Mutating a nanobody against a DUF3173 protein

The surface covered by this nanobody takes in the target's extended N-terminal stretch, the helix that follows it, a loop rich in aromatic residues and part of a later helix. The target is a DUF3173 domain-containing protein from Flavobacteriales. All structures and changes in binding described here come from computation, not experiment.

Target sequence: MKKTNTYEPIDREIVKQMSIDIQAYLVENNLERVKTKDLMPFLIEKGYFPHDRKKGYPLRQILNDLERSEELSLLPQASPEKLEVEREKDKSKKISTYWYFNPVK

Starting nanobody: EVQLVESGGGLVQPGGSLRLSCAASDYTLSIYRMGWYRQAPGKGREFVAAISLNGRTIYADSVKGRFTISRDNSKNTVYLQMNSLRAEDTAVYYCAAVNGSSFFTRYWGQGTQVTVSS

Predicted structure:
């Protein structure tokens, strides 16, 4: 019998519900510019994840997947910010992506 | 290794009902998000319903109000109650367990055929 463990894109229906939950959370608590790590306790309480890893990594995986598939509009509260940072080791520069959440409208 | 077994499929007339079951031996489904998916011949697999770690449910628009997903942790089983069945519901139905630590990794069952024929 074939092993059935497969990597699959995130279900769009789940992302849509996550957006609704995040929107309500941000509005009810008057929050803006919230980082992925700071949303994780709320998302765990809502049953999306059993626990956090690497300060918001599970949510960043979703965001990266949505960005790659050009489906970020499903989670409109999230905005990427691209920042040039200098590496201390060799003084080279790289672009890092940081995610922030704001209520829509 | 996770193994999921679906059962309860069959042939039914439009407007009828079926209850699908999805069980696993020797491990606890309560730590997984569970879902039902379906695939009609020649089409891609589509989302039907999911139940979260804390019991919250999500449905595809096409089945909302007609289908109900539930779980019984004492029996290590997830159910899909399908009411008001239509010809368009004809498909192989698959149960899936989504690892709570990885939103994208799924363990799939073998599928059970549901045929709605007038």
């Amino acid at each position: 019998m074939k092993k059935t463990n497969t990597y699959e894109p995130i279900d769009r229906e789940i992302v849509k519900q996550m957006s609704i939950d995040i929107q309500a959370y941000l509005v009810e608590n008057n929050l803006e510019r919230v980082k992925t790590k700071d949303l994780m306790p709320f998302l765990i309480e809502k049953g999306y994840f059993p626990h956090d890893r690497k300060k918001g990594y599970p949510l960043r995986q979703i965001l990266n997947d949505l960005e790659r598939s050009e489906e970020l509009s499903l989670l409109p509260q999230a905005s990427p910010e691209k920042l040039e940072v200098e590496r201390e080791k060799d003084k080279s520069k790289k672009i890092s992506t940081y995610w922030y959440f704001n209520p829509v409208k | 290794e996770v193994q999921l077994v679906e059962s309860g499929g069959g042939l039914v007339q439009p407007g009828g009902s079926l209850r699908l079951s999805c069980a696993a031996s020797d491990y606890t489904l309560s730590i997984y998000r569970m879902g039902w998916y379906r695939q009609a011949p020649g089409k891609g697999r589509e989302f039907v319903a999911a139940i979260s770690l804390n019991g919250r449910t999500i449905y595809a628009d096409s089945v909302k109000g007609r289908f109900t997903i539930s779980r019984d942790n004492s029996k290590n089983t997830v159910y899909l109650q399908m009411n008001s069945l239509r010809a368009e519901d004809t498909a192989v139905y698959y149960c899936a367990a989504v690892n709570g630590s990885s939103f994208f990794t799924r363990y799939w069952g073998q599928g059970t055929q549901v045929t709605v024929s007038s």

Residues are numbered sequentially along each chain, not by an antibody scheme. Mutations are always in the binder, and each design is compared with the current lead, initially the starting nanobody.

1. The first design combines p.Ser101Ile and p.Phe104Ala in CDR3. Ser101 hydrogen-bonds to target His51, while Phe104 lies against target residues 7 to 10, Gln61, Ile62 and Asp65. Predicted affinity falls, and no reliable pose emerges. Losing the ring's broad contact is a plausible cause, though either mutation could be responsible.

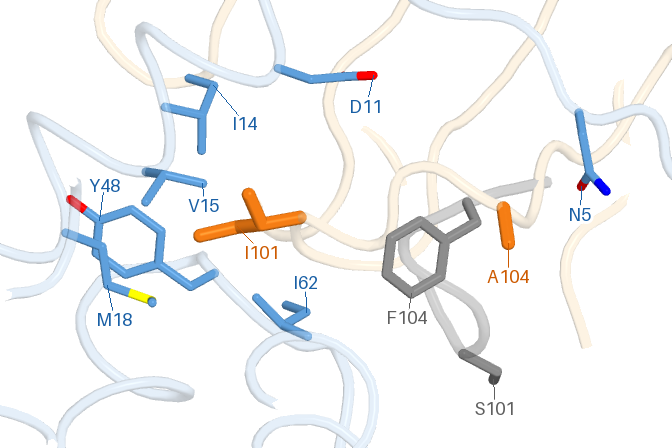
Mutations p.Ser101Ile and p.Phe104Ala, with old side chains in gray, new ones in orange and target residues, including Tyr48 and Ile62, in blue. In every panel, a dashed line is a polar contact in that particular model; only those that persist from model to model count as bonds in the text.

2. Next come p.Ile58Leu in CDR2 and p.Arg106Asn in CDR3. Ile58 rests on target Glu13, Ile14 and Gln17; Arg106 forms a salt bridge with target Asp11 and hydrogen-bonds to the backbone of Thr6 and Pro9. The pair lowers predicted affinity and leaves the binder's placement uncertain. Asparagine lacks arginine's reach and charge, which may contribute.

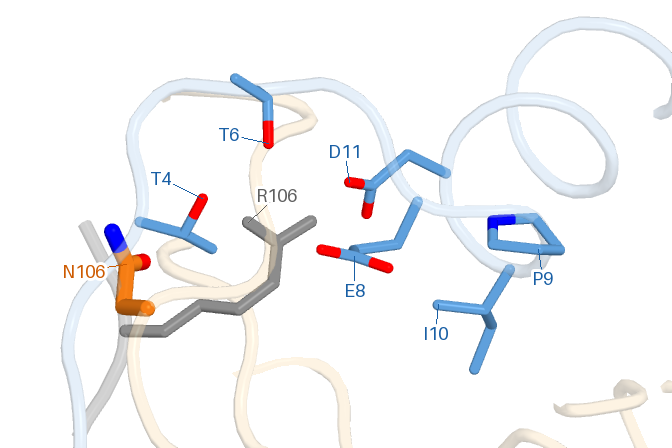
Mutation p.Arg106Asn beside target Glu8, Pro9 and Asp11.

3. This design pairs p.Ser52Asp with p.Phe103Ile. Ser52 in CDR2 only grazes target Lys46 and Gly47, whereas Phe103 in CDR3 contacts target Ile10, Phe49 and Ile62. Predicted affinity holds about level, and the lead is unchanged. Asp52 stays marginal, and Ile103 keeps only Ile62. The binder shifts, losing framework contacts with target Asp11 but gaining others at Ile10, Tyr48 and Pro50, which may compensate.

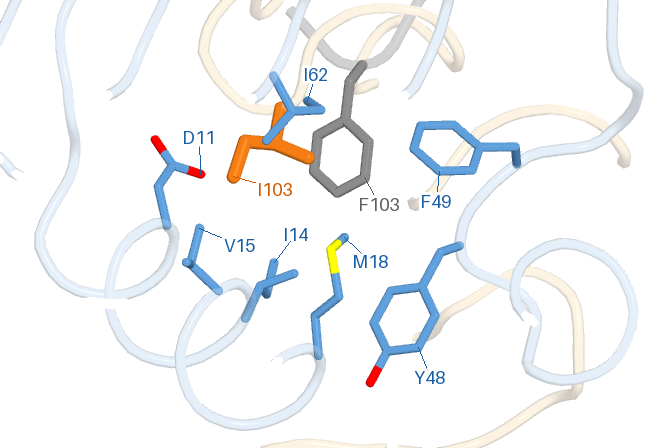
Mutation p.Phe103Ile with target Ile14, Phe49 and Ile62.

4. Here p.Ile58Val, p.Ser101Tyr and p.Thr105Glu arrive together. Ile58 sits on the target's first helix, Ser101 bonds to target His51, and Thr105 in CDR3 brushes target Asn5 and Thr6. Predicted affinity rises, making this the current lead. Tyr101 keeps the His51 bond and adds packing against Pro50 and His51, Glu105 meets Tyr7, and Val58 retains only Glu13. The added packing may help, but no single mutation can be credited.

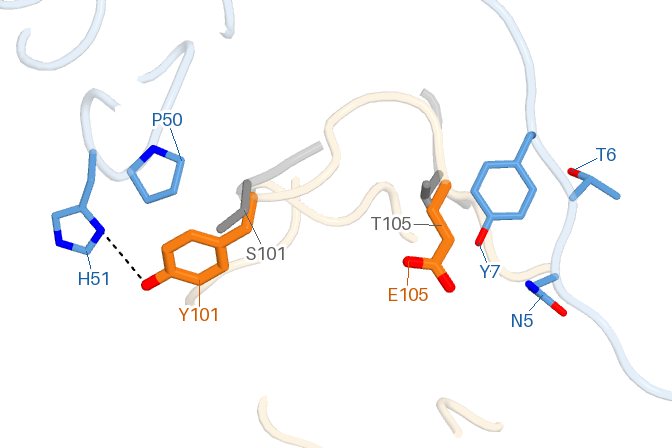
Mutations p.Ser101Tyr and p.Thr105Glu with target Tyr7, Pro50 and His51.

5. The mutations are p.Asn54His and p.Tyr101Arg. Asn54 in CDR2 hydrogen-bonds to the backbone of target Glu45, and Tyr101 leans on target Pro50 and His51. Predicted affinity falls steeply, with no dependable pose. Arginine may sit poorly near the target's own Arg53, or histidine may crowd the backbone that Asn54 bound.

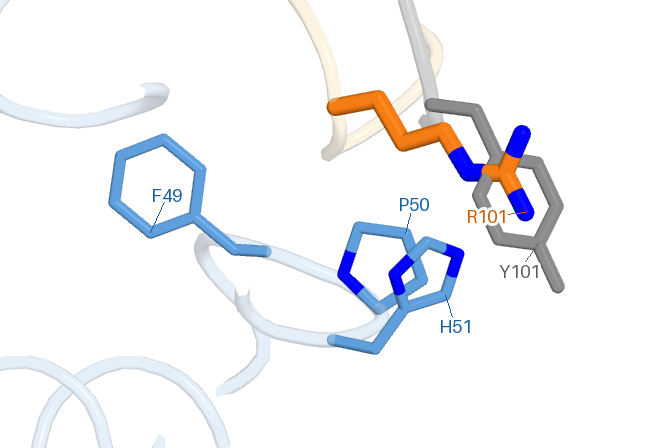
Mutation p.Tyr101Arg near target Phe49, Pro50 and His51.

6. Both p.Leu53Ile and p.Arg56Val lie in CDR2. Leu53 touches target Phe49 and Pro50; Arg56 pairs with target Asp21 and lies along Lys46. A large fall in predicted affinity follows, and the complex cannot be placed with confidence. Both new side chains branch close to the backbone and might strain the loop.

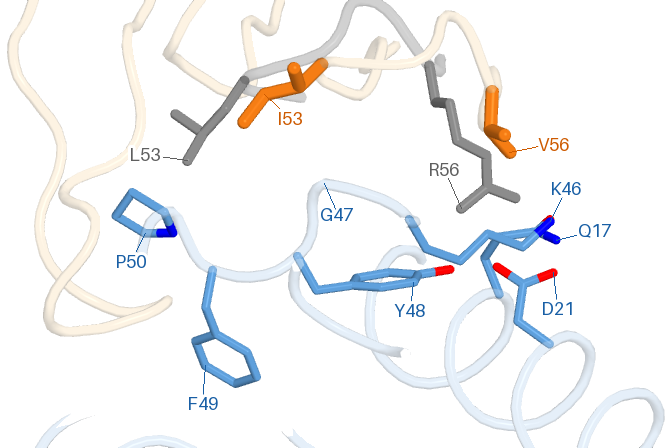
Mutations p.Leu53Ile and p.Arg56Val with target Asp21, Lys46, Phe49 and Pro50.

7. On its own, p.Phe104Gln replaces the ring lying against target Glu8, Pro9, Gln61 and Asp65. Predicted affinity falls sharply, and no trustworthy pose remains. A flexible, polar side chain probably cannot replace the flat surface that spans the target's N-terminal stretch and later helix.

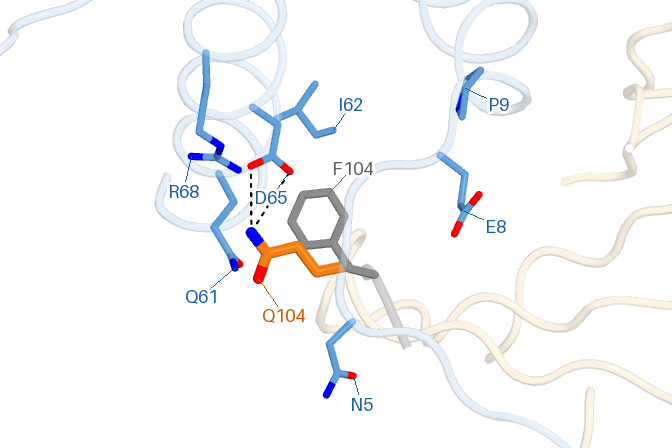
Mutation p.Phe104Gln among target Glu8, Pro9, Gln61 and Asp65.

8. With p.Phe104Leu, the same ring between target Pro9 and Gln61 gives way to an aliphatic side chain. The fall in predicted affinity is large, and the pose is unresolved. Hydrophobicity alone seems insufficient, suggesting that the ring's size and shape matter.

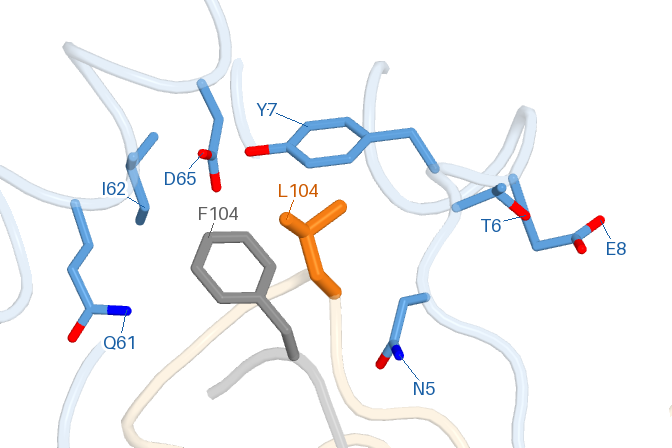
Mutation p.Phe104Leu among target Glu8, Gln61, Ile62 and Asp65.

9. Mutation p.Ser102Thr adds a methyl group to a CDR3 residue that scarcely reaches target Gln61. Predicted affinity rises, and the design becomes the current lead. Thr102 is just as peripheral, and framework Trp108 loses a hydrogen bond to target Glu8, so the contacts do not explain the gain.

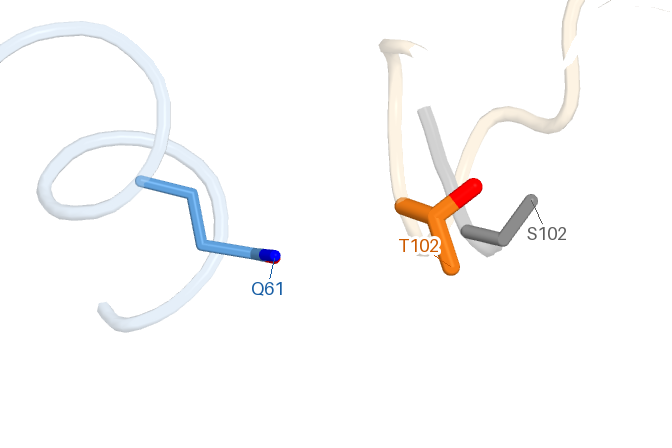
Mutation p.Ser102Thr beside target Gln61.

10. In p.Arg106Lys, the side chain replaced touches target Glu8, bonds to the Pro9 backbone and pairs with Asp11. Predicted affinity falls a long way. Lys106 forms salt bridges with Glu8 and Asp11 and keeps the backbone bond to Thr6, but loses the Pro9 bond. Arginine's flat guanidinium group, able to donate hydrogen bonds in several directions, apparently supplies more than charge.

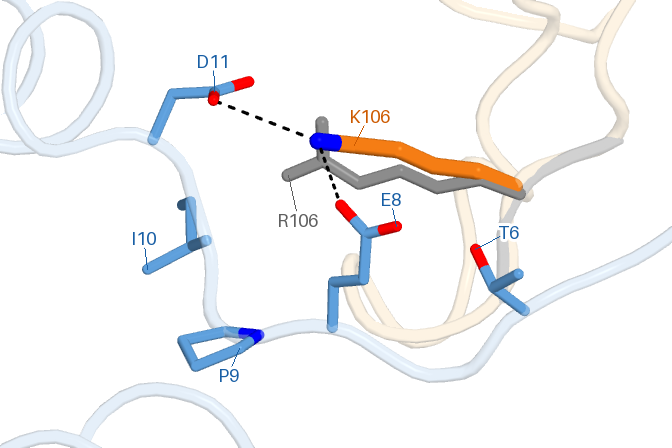
Mutation p.Arg106Lys with target Thr6, Glu8, Pro9 and Asp11.

11. Mutation p.Phe104Gln returns, now alongside Thr102, with the ring still contacting target Glu8, Pro9, Gln61 and Asp65. Once more predicted affinity falls heavily and no reliable pose appears. The neighboring threonine evidently does not relieve the need for the ring.

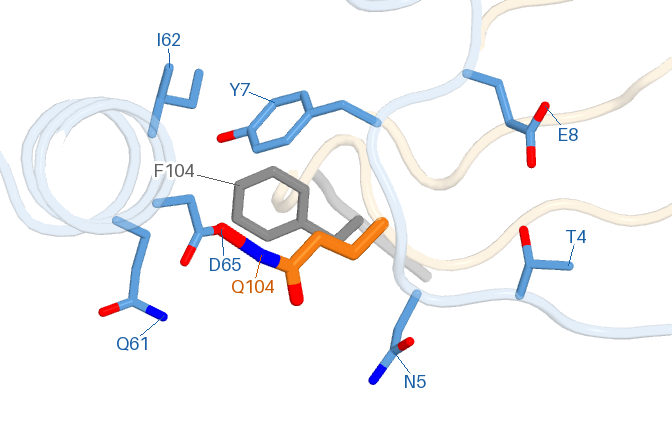
Mutation p.Phe104Gln with target Tyr7, Glu8, Gln61 and Asp65.

12. This design joins p.Arg56Asn to p.Arg106Lys, replacing the salt-bridge partners of target Asp21 and Asp11, respectively. The result is a steep fall in predicted affinity and an uncertain pose. Lys106 was costly by itself, so this says little about Asn56.

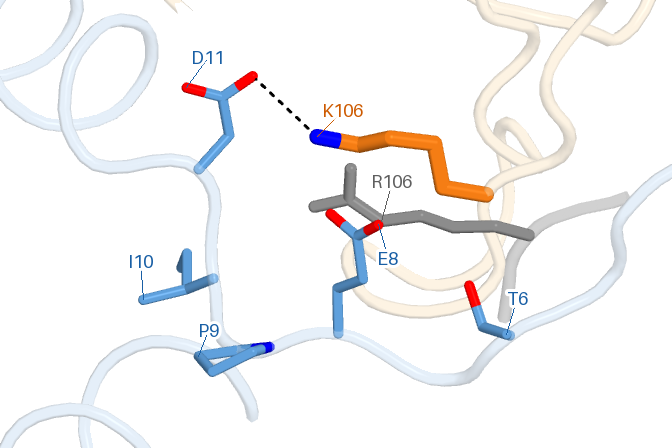
Mutation p.Arg106Lys near target Glu8, Ile10 and Asp11.

13. Mutation p.Tyr101Leu removes a ring that contacts target Pro50, His51 and Arg53 and hydrogen-bonds to His51. Predicted affinity falls markedly. Leu101 still touches Pro50 and His51 but makes no hydrogen bond, and the binder shifts, pulling framework Tyr37 and Phe47 off target Asp11. This position may need a polar group.

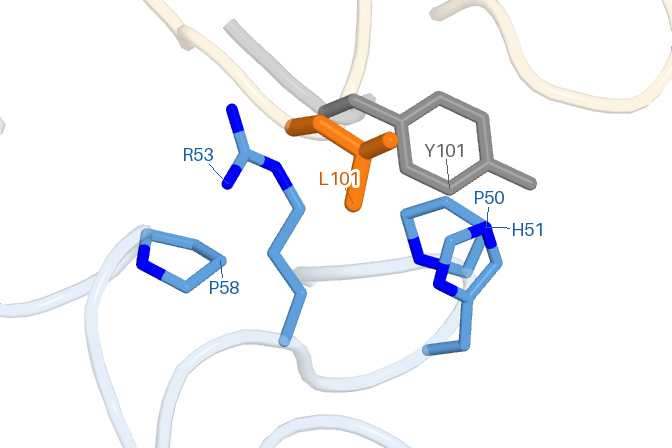
Mutation p.Tyr101Leu with target Pro50, His51, Arg53 and Pro58.

14. Now p.Tyr101Asp accompanies p.Tyr107Leu in CDR3. Tyr101 lies against target Pro50, His51 and Arg53, and Tyr107 against target Asn5. Predicted affinity rises, and both mutations pass into the current lead. Asp101 hydrogen-bonds through its backbone to Arg53, Leu107 hardly reaches Asn5, and Tyr32 in CDR1 settles onto target Tyr48 and Phe49. That rearrangement may outweigh contacts lost elsewhere, though neither mutation is isolated as its cause.

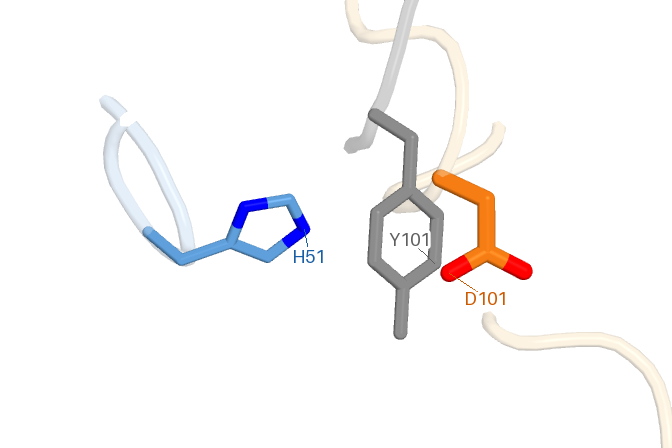
Mutation p.Tyr101Asp near target His51, with the old binder laid onto the new pose.

15. Taken alone, p.Arg56Asn replaces a residue that pairs with target Asp21, lies along Lys46 and hydrogen-bonds to Tyr48. Predicted affinity is essentially unchanged, and the lead keeps arginine. Asn56 bonds to the Lys46 backbone instead, so the salt bridge appears dispensable here.

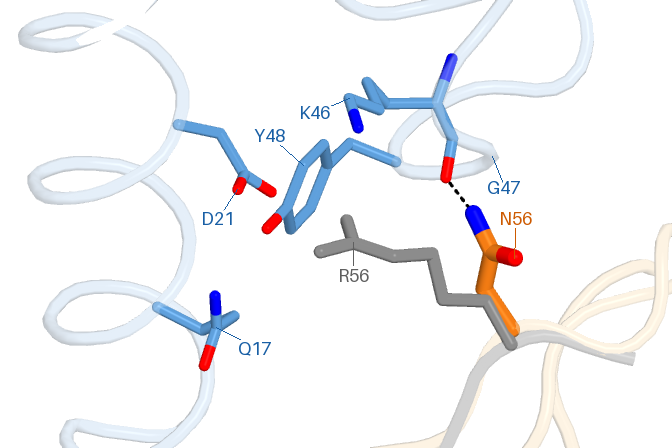
Mutation p.Arg56Asn with target Asp21, Lys46 and Tyr48.

16. The same p.Arg56Asn, at the residue facing target Asp21, is combined with p.Phe103Ser. Phe103 now nestles among target Phe49, Pro50, His51, Arg53, Tyr57 and Pro58. Predicted affinity falls sharply. Asn56 again bonds to Lys46, but Ser103 makes no lasting contact, and binder Ser52 and Asp101 lose their hydrogen bonds to the target. Since Asn56 alone was neutral, the likely cause is lost hydrophobic bulk at 103.

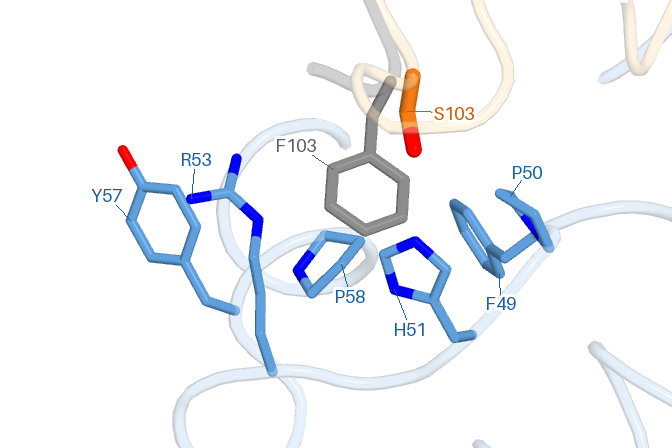
Mutation p.Phe103Ser with target Phe49, Pro50, Tyr57 and Pro58.

17. This design carries p.Val58Ile, p.Gly100Arg and p.Asp101Pro. Val58 touches target Glu13 and Ile14, while the backbones of CDR3 Gly100 and Asp101 bond to target His51 and Arg53, respectively. There is a large fall in predicted affinity, with no credible pose. Replacing flexible glycine and inserting rigid proline could disrupt those bonds, but the effects cannot be separated.

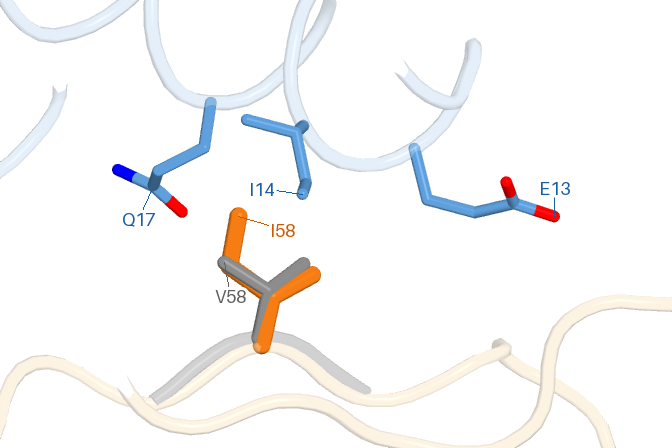
Mutation p.Val58Ile beside target Glu13, Ile14 and Gln17, with the variant laid onto the earlier design's pose.

The best design overall is design 14, which carries p.Ile58Val, p.Ser101Asp, p.Ser102Thr, p.Thr105Glu and p.Tyr107Leu relative to the start. Its predicted affinity is far higher than the starting nanobody's, and its interface is modelled with confidence.

Final sequence: EVQLVESGGGLVQPGGSLRLSCAASDYTLSIYRMGWYRQAPGKGREFVAAISLNGRTVYADSVKGRFTISRDNSKNTVYLQMNSLRAEDTAVYYCAAVNGDTFFERLWGQGTQVTVSS

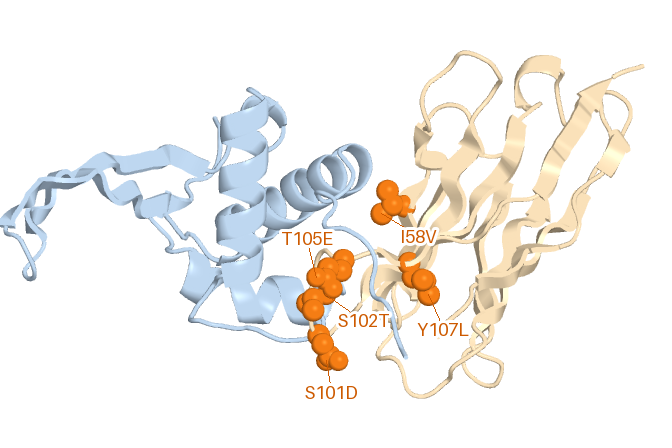
The final complex, with the target in pale blue, the binder in pale orange and side chains that differ from the start as orange spheres.

Against this target, the predictions favor an interface carried by CDR3. Binder position 104 wants phenylalanine between the target's N-terminal stretch and its Gln61 and Ile62, and position 106 wants arginine to engage both Asp11 and the Pro9 backbone. Position 103 prefers hydrophobic bulk near target Phe49 and Pro58, although isoleucine was tolerated in an earlier design. Position 101 does best with a polar side chain such as aspartate or tyrosine, and threonine is favored over serine at 102. In the final model, binder Tyr32 supports these by covering target residues 47 to 50, while framework Tyr37 and Phe47 meet Asp11. Position 56 accepts arginine or asparagine.

The predictions argue against glutamine or leucine at 104, lysine at 106, serine at 103 and leucine at 101. Valine at 56, asparagine at 106 and proline or arginine at 101 also warrant caution, though they were tried only in combination.